User: The target is 4a-hydroxytetrahydrobiopterin dehydratase from Trebonia sp.: MDKLTSQQVTAELGTTPGWDVADGQLTRTVTRKDFRDALLYVNAIGYLAEQANHHPDIAITSWNKVTLHLVTHSAGGLTAKDFALARQISELG

The starting binder is a nanobody: QVQLVESGGGLVQAGGSLRLSCAASGSTFDIRLMGWYRQAPGKQRELVAAITRNGIITYADSVKGRFTLSRDNAKNTVYLQMNSLKPEDTAVYYCNVNLDRVYWGQGTQVTVSS

Predicted starting complex, target first:
């Protein structure tokens, strides 16, 4: 999986709702309704990650705040896999 | 709810200049990226230029050195200065904003005659 250029990352980011790039990684932070909703959201993300064989860093903090990071370590940066999974996660809400 | 107001398109002769403007209003907290895409007839929509929240600006190779993107953070407005226009720059230009959703402007026609 080939590392995207800066131009490619920016183009992909423009069509990937609710995500940022920081420190070479895709990042998303959302505040969920409550802990139950946050946990179910993370569980759904886990399912998507397993299906894609591509796994974000996932944290729940402050009982309802979910933070995600995506990068392709083997490529040394962002790839199409990161953006594909990011978009699927955005579809969850 | 976010609204985008685009302006500045039109008809110009090759070698000329145009300045596009896009102002985002409404619930604009936490804008992640603002920029411009364009779509010529029969072609896919392509990135022209965009600026991230951190101020990093990216240009398509086809416009580097000719187009300049700038941003007024206080007004949530981006400007695209298009110099040395060529007929191949003819397209509908769309303002693009990434927030909680991806927002697109209605598009503004830029036509460059030879």
């Amino acid at each position: 999986m080939d590392k995207l250029t800066s131009q490619q990352v920016t183009a992909e980011l423009g069509t990937t709702p609710g995500w940022d790039v920081a420190d070479g990684q895709l990042t998303r932070t959302v505040t969920r309704k409550d802990f139950r909703d946050a946990l179910l959201y993370v569980n759904a993300i886990g399912y998507l990650a397993e299906q894609a064989n591509h796994h974000p860093d996932i944290a729940i903090t402050s009982w309802n705040k979910v933070t995600l990071h995506l990068v392709t370590h083997s490529a040394g940066g962002l790839t199409a896999k990161d953006f594909a999974l990011a978009r699927q996660i955005s579809e969850l809400g | 709810q976010v609204q985008l107001v685009e302006s500045g398109g039109g008809l110009v002769q090759a070698g000329g200049s145009l300045r596009l403007s896009c102002a985002a209003s409404g619930s604009t907290f936490d804008i992640r990226l603002m920029g411009w895409y364009r779509q010529a007839p029969g072609k896919q929509r392509e990135l022209v230029a965009a600026i991230t929240r951190n101020g990093i600006i990216t240009y398509a190779d086809s416009v580097k050195g000719r187009f300049t993107l700038s941003r007024d953070n206080a007004k949530n407005t981006v400007y695209l200065q298009m110099n040395s226009l060529k007929p191949e720059d003819t397209a509908v230009y769309y303002c693009n904003v990434n927030l909680d959703r991806v927002y697109w402007g209605q598009g503004t026609q830029v036509t460059v005659s030879s």

Where is the site?

Advisor: It spans a target helix from Ser6 to Thr15, the loop from Thr16 to Trp19, and neighbouring strand residues including Asp20. Numbering is sequential along each chain, with no antibody scheme. All structures and binding effects here are computed, not measured.

User: Call the best design so far the template. What is the expected outcome of the binder substitution A50R?

Advisor: Probably greatly diminished binding. Ala50 in CDR2 only grazes target Thr10, and the arginine candidate has no reliable pose. There may be too little room for a long, charged side chain.

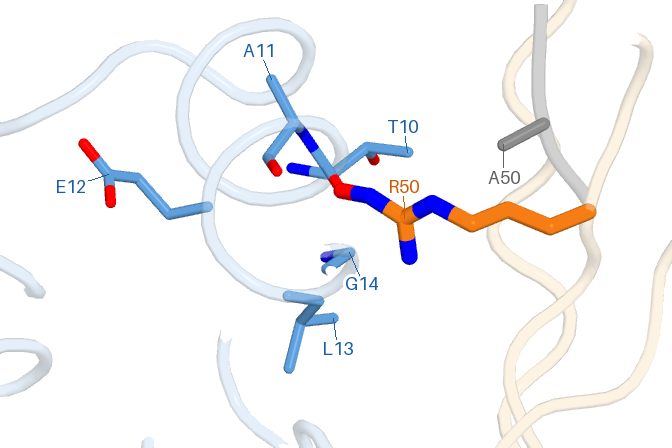
A50R is shown with the old side chain gray, the new one orange, and target residues Thr10 to Gly14 blue. In every panel, a dashed line is a polar contact in that particular model; the text follows the consensus of the predictions, so the two can differ.

User: Does binding survive N54S with D100E intact?

Advisor: Yes, it is predicted to be about the same, so the template stays. CDR2 position 54 makes no lasting contact either way, and either acid at CDR3 position 100 just brushes target Pro17 and Gly18.

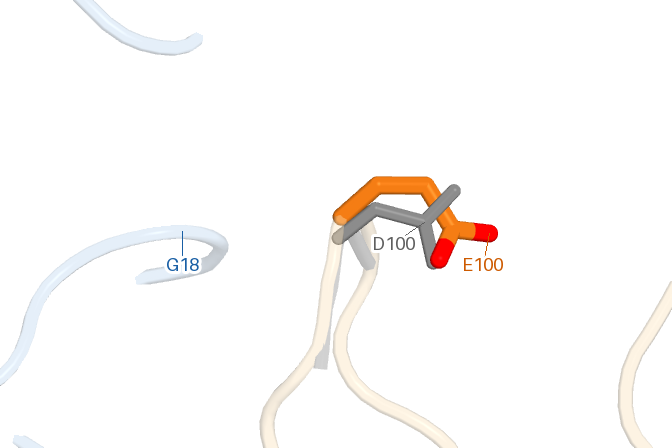
D100E is shown beside target Gly18.

User: What's the verdict on R53H with N96H?

Advisor: Unfavourable, with far weaker predicted binding. Arg53 in CDR2 forms a salt bridge with target Asp20, while Asn96 in CDR3 hydrogen-bonds to the backbone of target Gly14. The double histidine candidate cannot be placed confidently, and either substitution could be responsible.

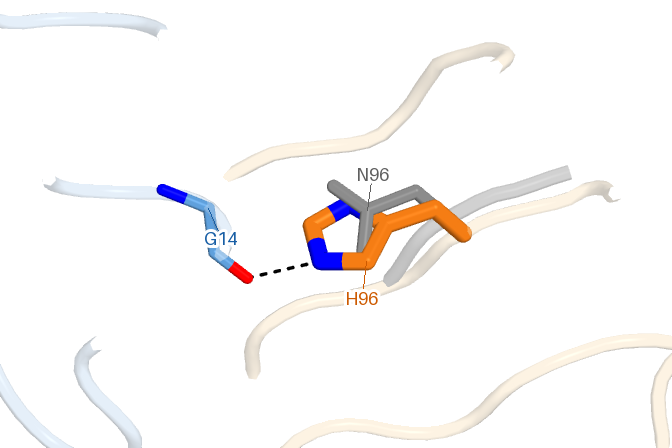
N96H is shown beside target Gly14.

User: Explain whether R101K gains or loses affinity against the template.

Advisor: Neither; predicted affinity is conserved, and Arg101 stays. Both side chains at this CDR3 position are positive and only skim target Pro17.

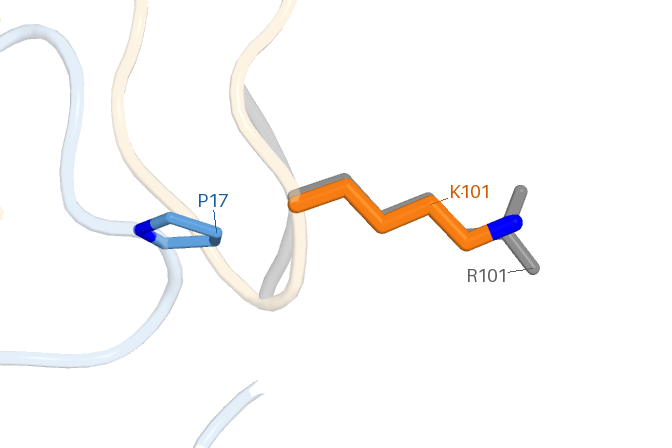
R101K is shown near target Pro17.

User: Is L33P a gain-of-affinity substitution?

Advisor: No, it sharply reduces predicted affinity. Leu33 in CDR1 rests against target Leu13 and Gly14, and no dependable pose emerges with proline. Its ring may both sacrifice that packing and distort the binder's backbone.

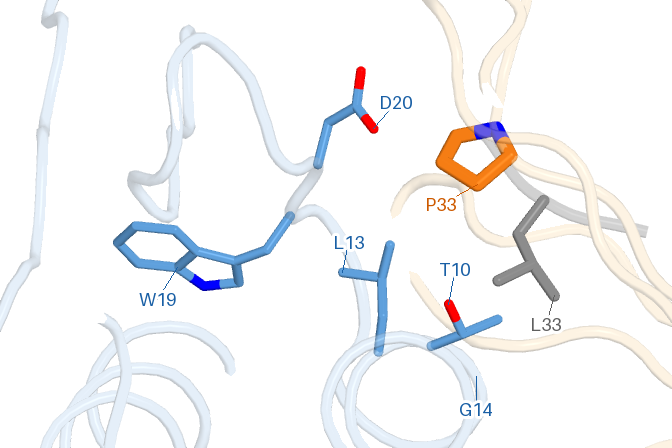
L33P is shown with target Thr10, Leu13, Gly14, Trp19 and Asp20.

User: What outcome is expected for R32E with D100E?

Advisor: Probably much weaker binding. Arg32 in CDR1 lies along target Gly18, Trp19 and Asp20, forming a salt bridge with the last, while binder Asp100 hardly engages. The candidate has no trustworthy pose. Since D100E is tolerated alongside N54S, repulsion between binder Glu32 and target Asp20 is the likelier cause, though it is not isolated.

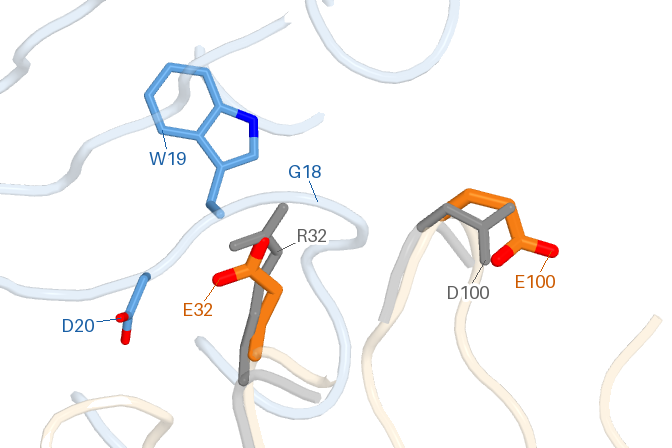
R32E and D100E are shown with target Gly18, Trp19 and Asp20.

User: Does binding survive Y59K intact?

Advisor: No, it is predicted to weaken. Either residue at this CDR2 position only brushes target Gln7, so local contacts don't explain it. Elsewhere, binder Leu33, Leu47 and Trp104 each lose some packing on the target helix while binder Val102 gains some, suggesting an indirect shift.

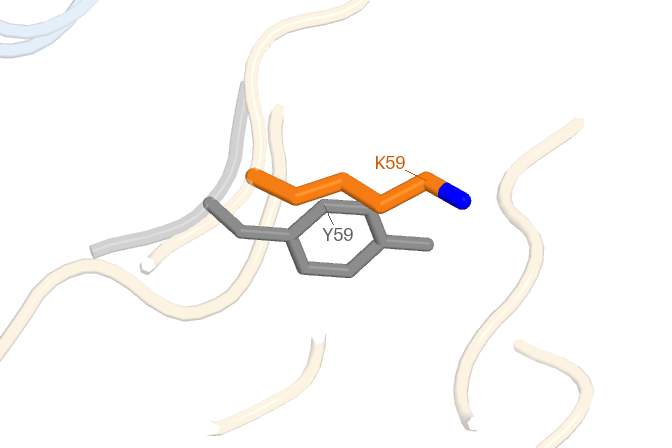
Y59K is shown with no target residue close enough to draw.

User: What's the verdict on L33M?

Advisor: Favourable: predicted binding improves, and this becomes the template. Met33 keeps leucine's contacts with target Leu13 and Gly14 and also reaches Thr10. A longer, flexible hydrophobic chain seems to fit the helix surface better.

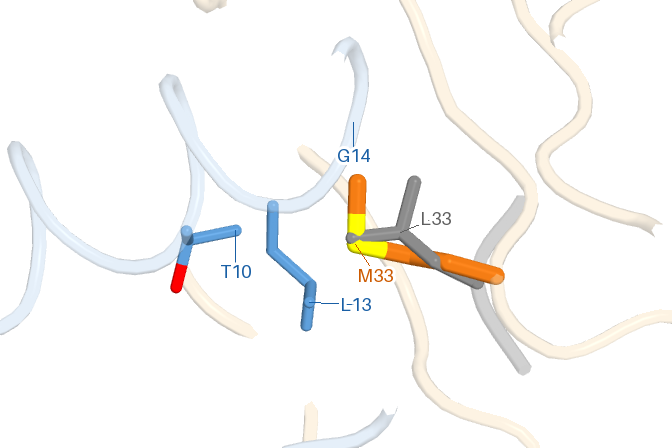
L33M is shown with target Thr10, Leu13 and Gly14.

User: Does the D100L candidate gain or lose affinity?

Advisor: Neither; modelled affinity holds, and Asp100 stays. Aspartate grazes target Pro17, and leucine extends to Gly18, Arg28 and Val30 as well, apparently too lightly to matter.

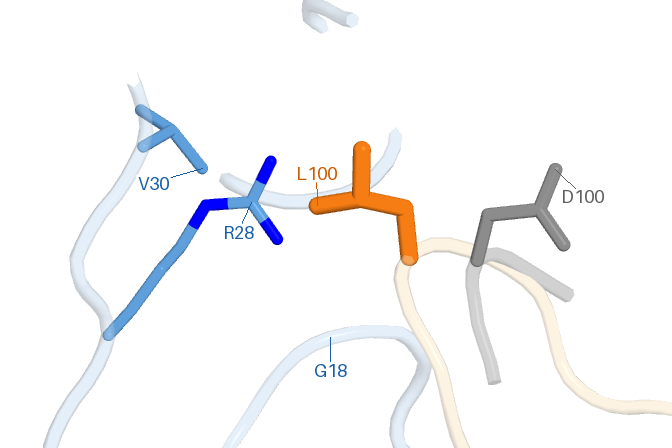
D100L is shown with target Gly18, Arg28 and Val30.

User: Is R32N a gain-of-affinity substitution?

Advisor: No, it reduces computed affinity. Asn32 still lies against target Trp19 and Asp20 but loses the Gly18 contact and the salt bridge. Arginine's reach and positive charge probably both contribute.

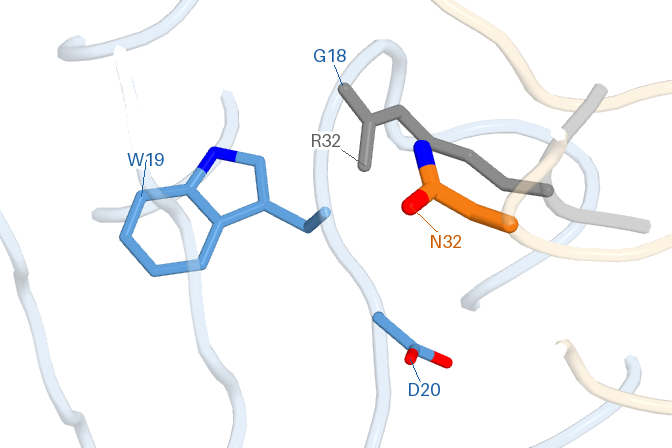
R32N is shown with target Gly18, Trp19 and Asp20.

User: What is the expected binding outcome of T58D?

Advisor: Probably greatly diminished binding. Thr58 in CDR2 sits against target Gln7 and Thr10 and hydrogen-bonds to Thr10. Aspartate keeps all this and adds a hydrogen bond to target Ser6, so the contacts don't explain the loss. Partly burying a charge may be costly.

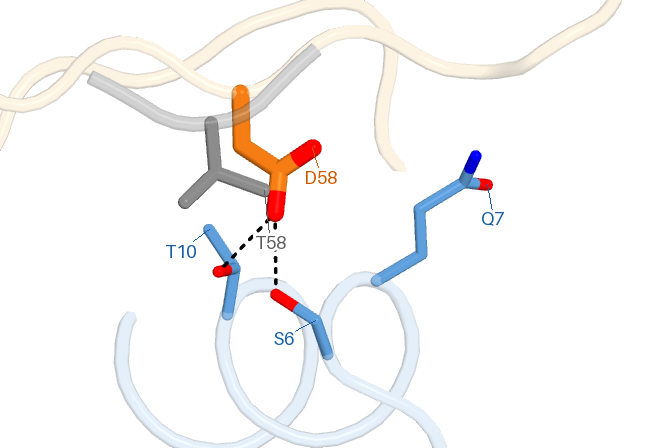
T58D is shown with target Ser6, Gln7 and Thr10.

User: Does binding survive T58A intact?

Advisor: No, it is predicted to weaken severely. Alanine still touches target Gln7 and Thr10 but lacks the hydrogen bond. Binder Leu47 loses its packing on target Thr10, and binder Asp61 its bond to target Gln7, while binder Arg53 and Asn54 gain contacts on the target strand. A smaller side chain may let the helix slip.

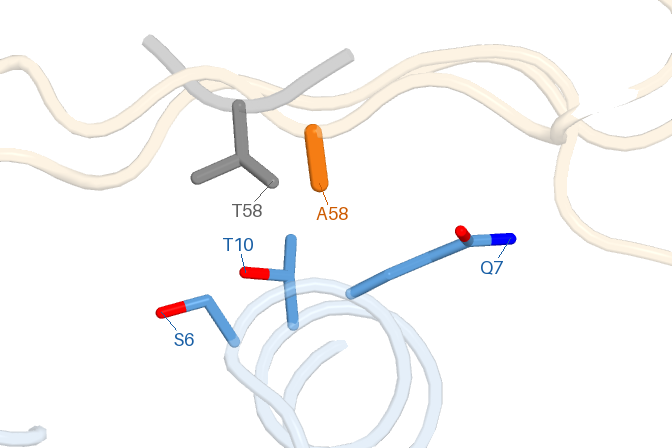
T58A is shown with target Ser6, Gln7 and Thr10.

User: What's the verdict on R53V?

Advisor: Unfavourable, with far weaker modelled binding. The salt bridge from Arg53 to target Asp20 disappears, valine finds no stable contact, and binder Arg32 loses its packing against target Trp19. That acid appears to need both arginines.

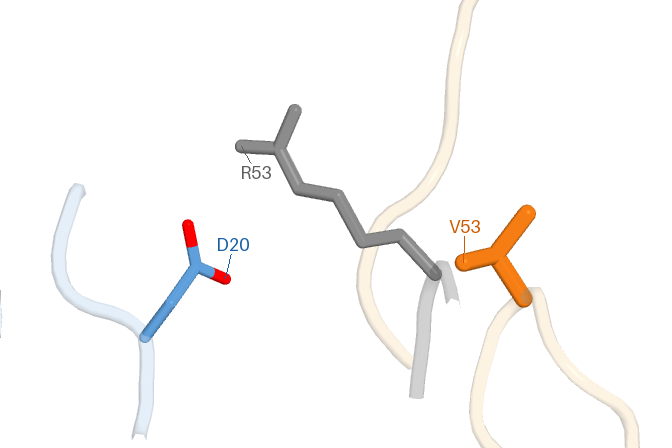
R53V is shown near target Asp20.

User: Explain whether L99E with D100E gains or loses affinity.

Advisor: It gains predicted affinity, and both substitutions enter the template. CDR3 position 99 keeps its backbone-to-backbone hydrogen bond with target Gly18. Where Asp100 only skims target Pro17, the longer Glu100 forms a salt bridge with target Arg28. Binder Arg32 gains a bond to the Gly18 backbone, though it also nears the like charge of Arg28.

The new bridge is a plausible cause, but D100E with N54S shows neither bridge nor gain, so neither substitution earns the credit alone.

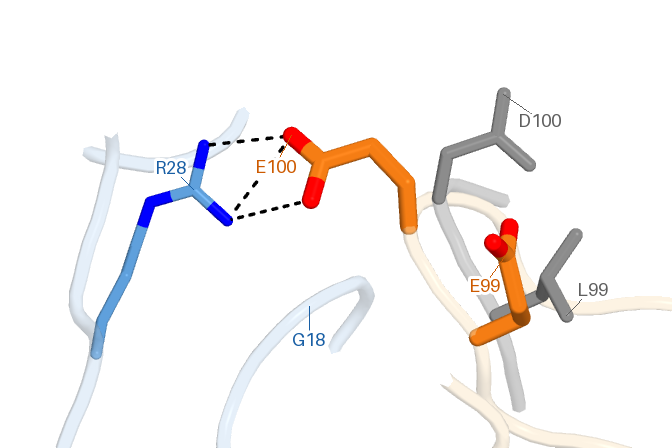
L99E and D100E are shown with target Gly18 and Arg28.

User: Is T52I a gain-of-affinity substitution?

Advisor: Yes, predicted affinity improves, and it joins the template. Thr52 in CDR2 has no persistent contact, whereas isoleucine lightly touches target Leu13 and Val21. Binder Met33 and Arg53 also gain packing on target Gly14 and Asp20, respectively. A nonpolar side chain probably suits this hydrophobic patch and may settle its neighbours.

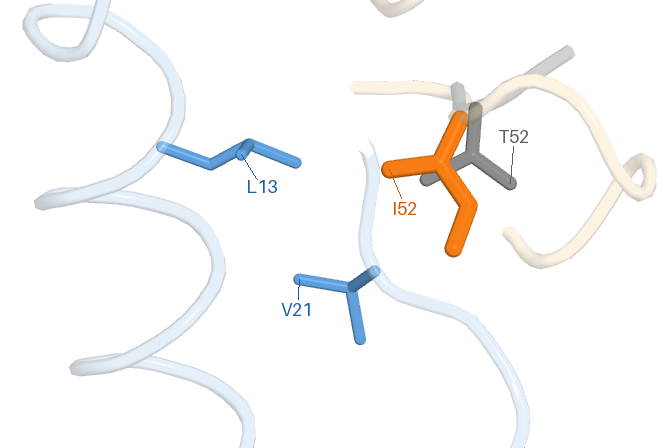
T52I is shown with target Leu13 and Val21.

User: What outcome is expected for T28V?

Advisor: Probably unchanged binding, so Thr28 stays. Neither residue at this CDR1 position engages the target. Binder Arg53 loses its packing on target Asp20 without evident cost.

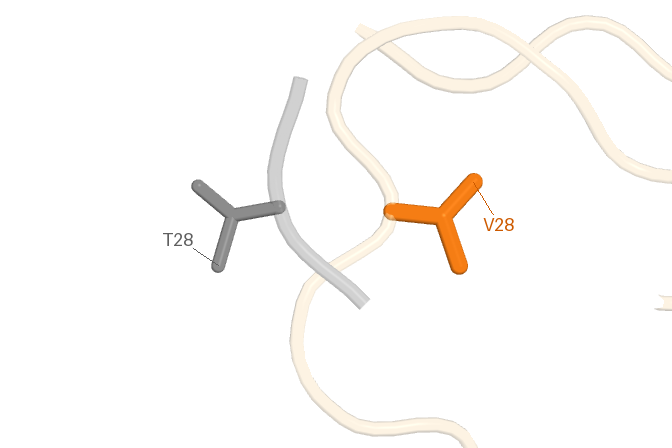
T28V is shown with no target residue close enough to draw.

User: Does binding survive N98F intact?

Advisor: No, computed binding weakens drastically. Asn98 in CDR3 hydrogen-bonds to the target backbone at Leu13, Thr16 and Gly18, and the candidate has no convincing pose. Phenylalanine's ring cannot make those bonds and is probably too bulky.

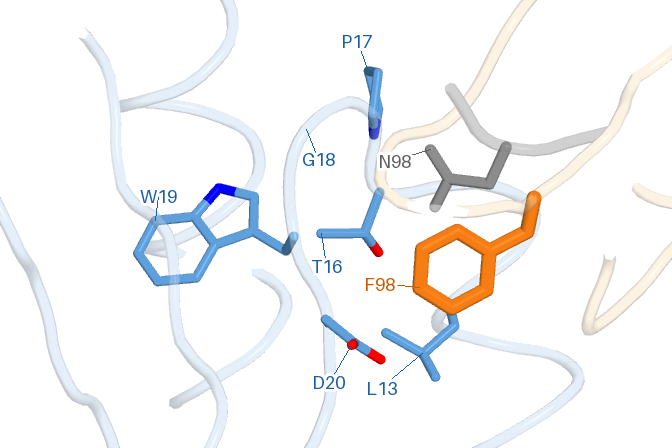
N98F is shown with target Leu13 and Thr16 to Asp20.

User: What's the verdict on T58I?

Advisor: Neutral. Predicted binding is about the same, and Thr58 stays. Isoleucine gives up the hydrogen bond to target Thr10 but rests against Ser6, Gln7 and Thr10. Set beside aspartate and alanine, this suggests that an uncharged, beta-branched shape matters more than the hydroxyl.

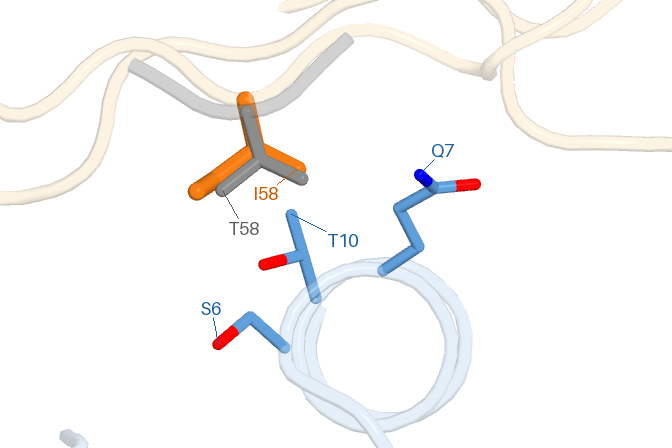
T58I is shown with target Ser6, Gln7 and Thr10.

User: Which design is best overall?

Advisor: The one carrying L33M, T52I, L99E and D100E, which has a confidently modelled interface and is predicted to bind far better than the start: QVQLVESGGGLVQAGGSLRLSCAASGSTFDIRMMGWYRQAPGKQRELVAAIIRNGIITYADSVKGRFTLSRDNAKNTVYLQMNSLKPEDTAVYYCNVNEERVYWGQGTQVTVSS

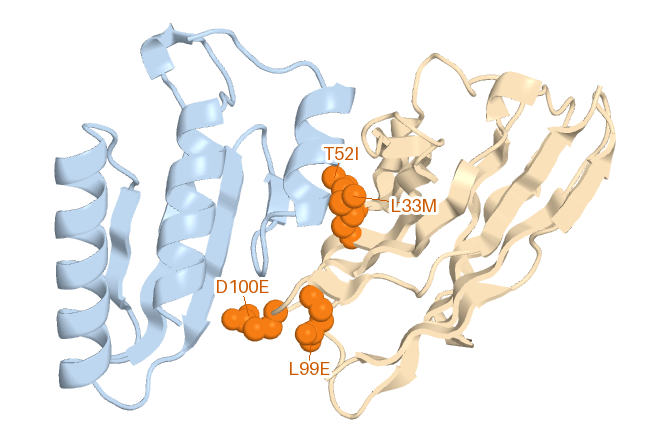
The final complex is shown with the target pale blue, the binder pale orange, and side chains that differ from the start as orange spheres.

User: What does this target want from a binder?

Advisor: The predictions favour complementary charges at the strands: binder Arg32 and Arg53 for target Asp20, and binder Glu100, introduced together with Glu99, for target Arg28. The target's exposed backbone from Leu13 to Gly18 suits compact hydrogen-bonding partners, namely binder Asn98, probably Asn96, and the backbone at binder position 99.

Along the target helix, they favour a flexible hydrophobic methionine at binder position 33, isoleucine at 52, a small residue at 50, and threonine or isoleucine at 58. Binder Tyr37, Leu47, Asp61, Val102 and Trp104 also contact the helix, though no candidate varies them.

They argue against removing either of those arginines, and against proline at binder position 33, arginine at 50, aspartate or alanine at 58, lysine at 59 and a bulky ring at 98.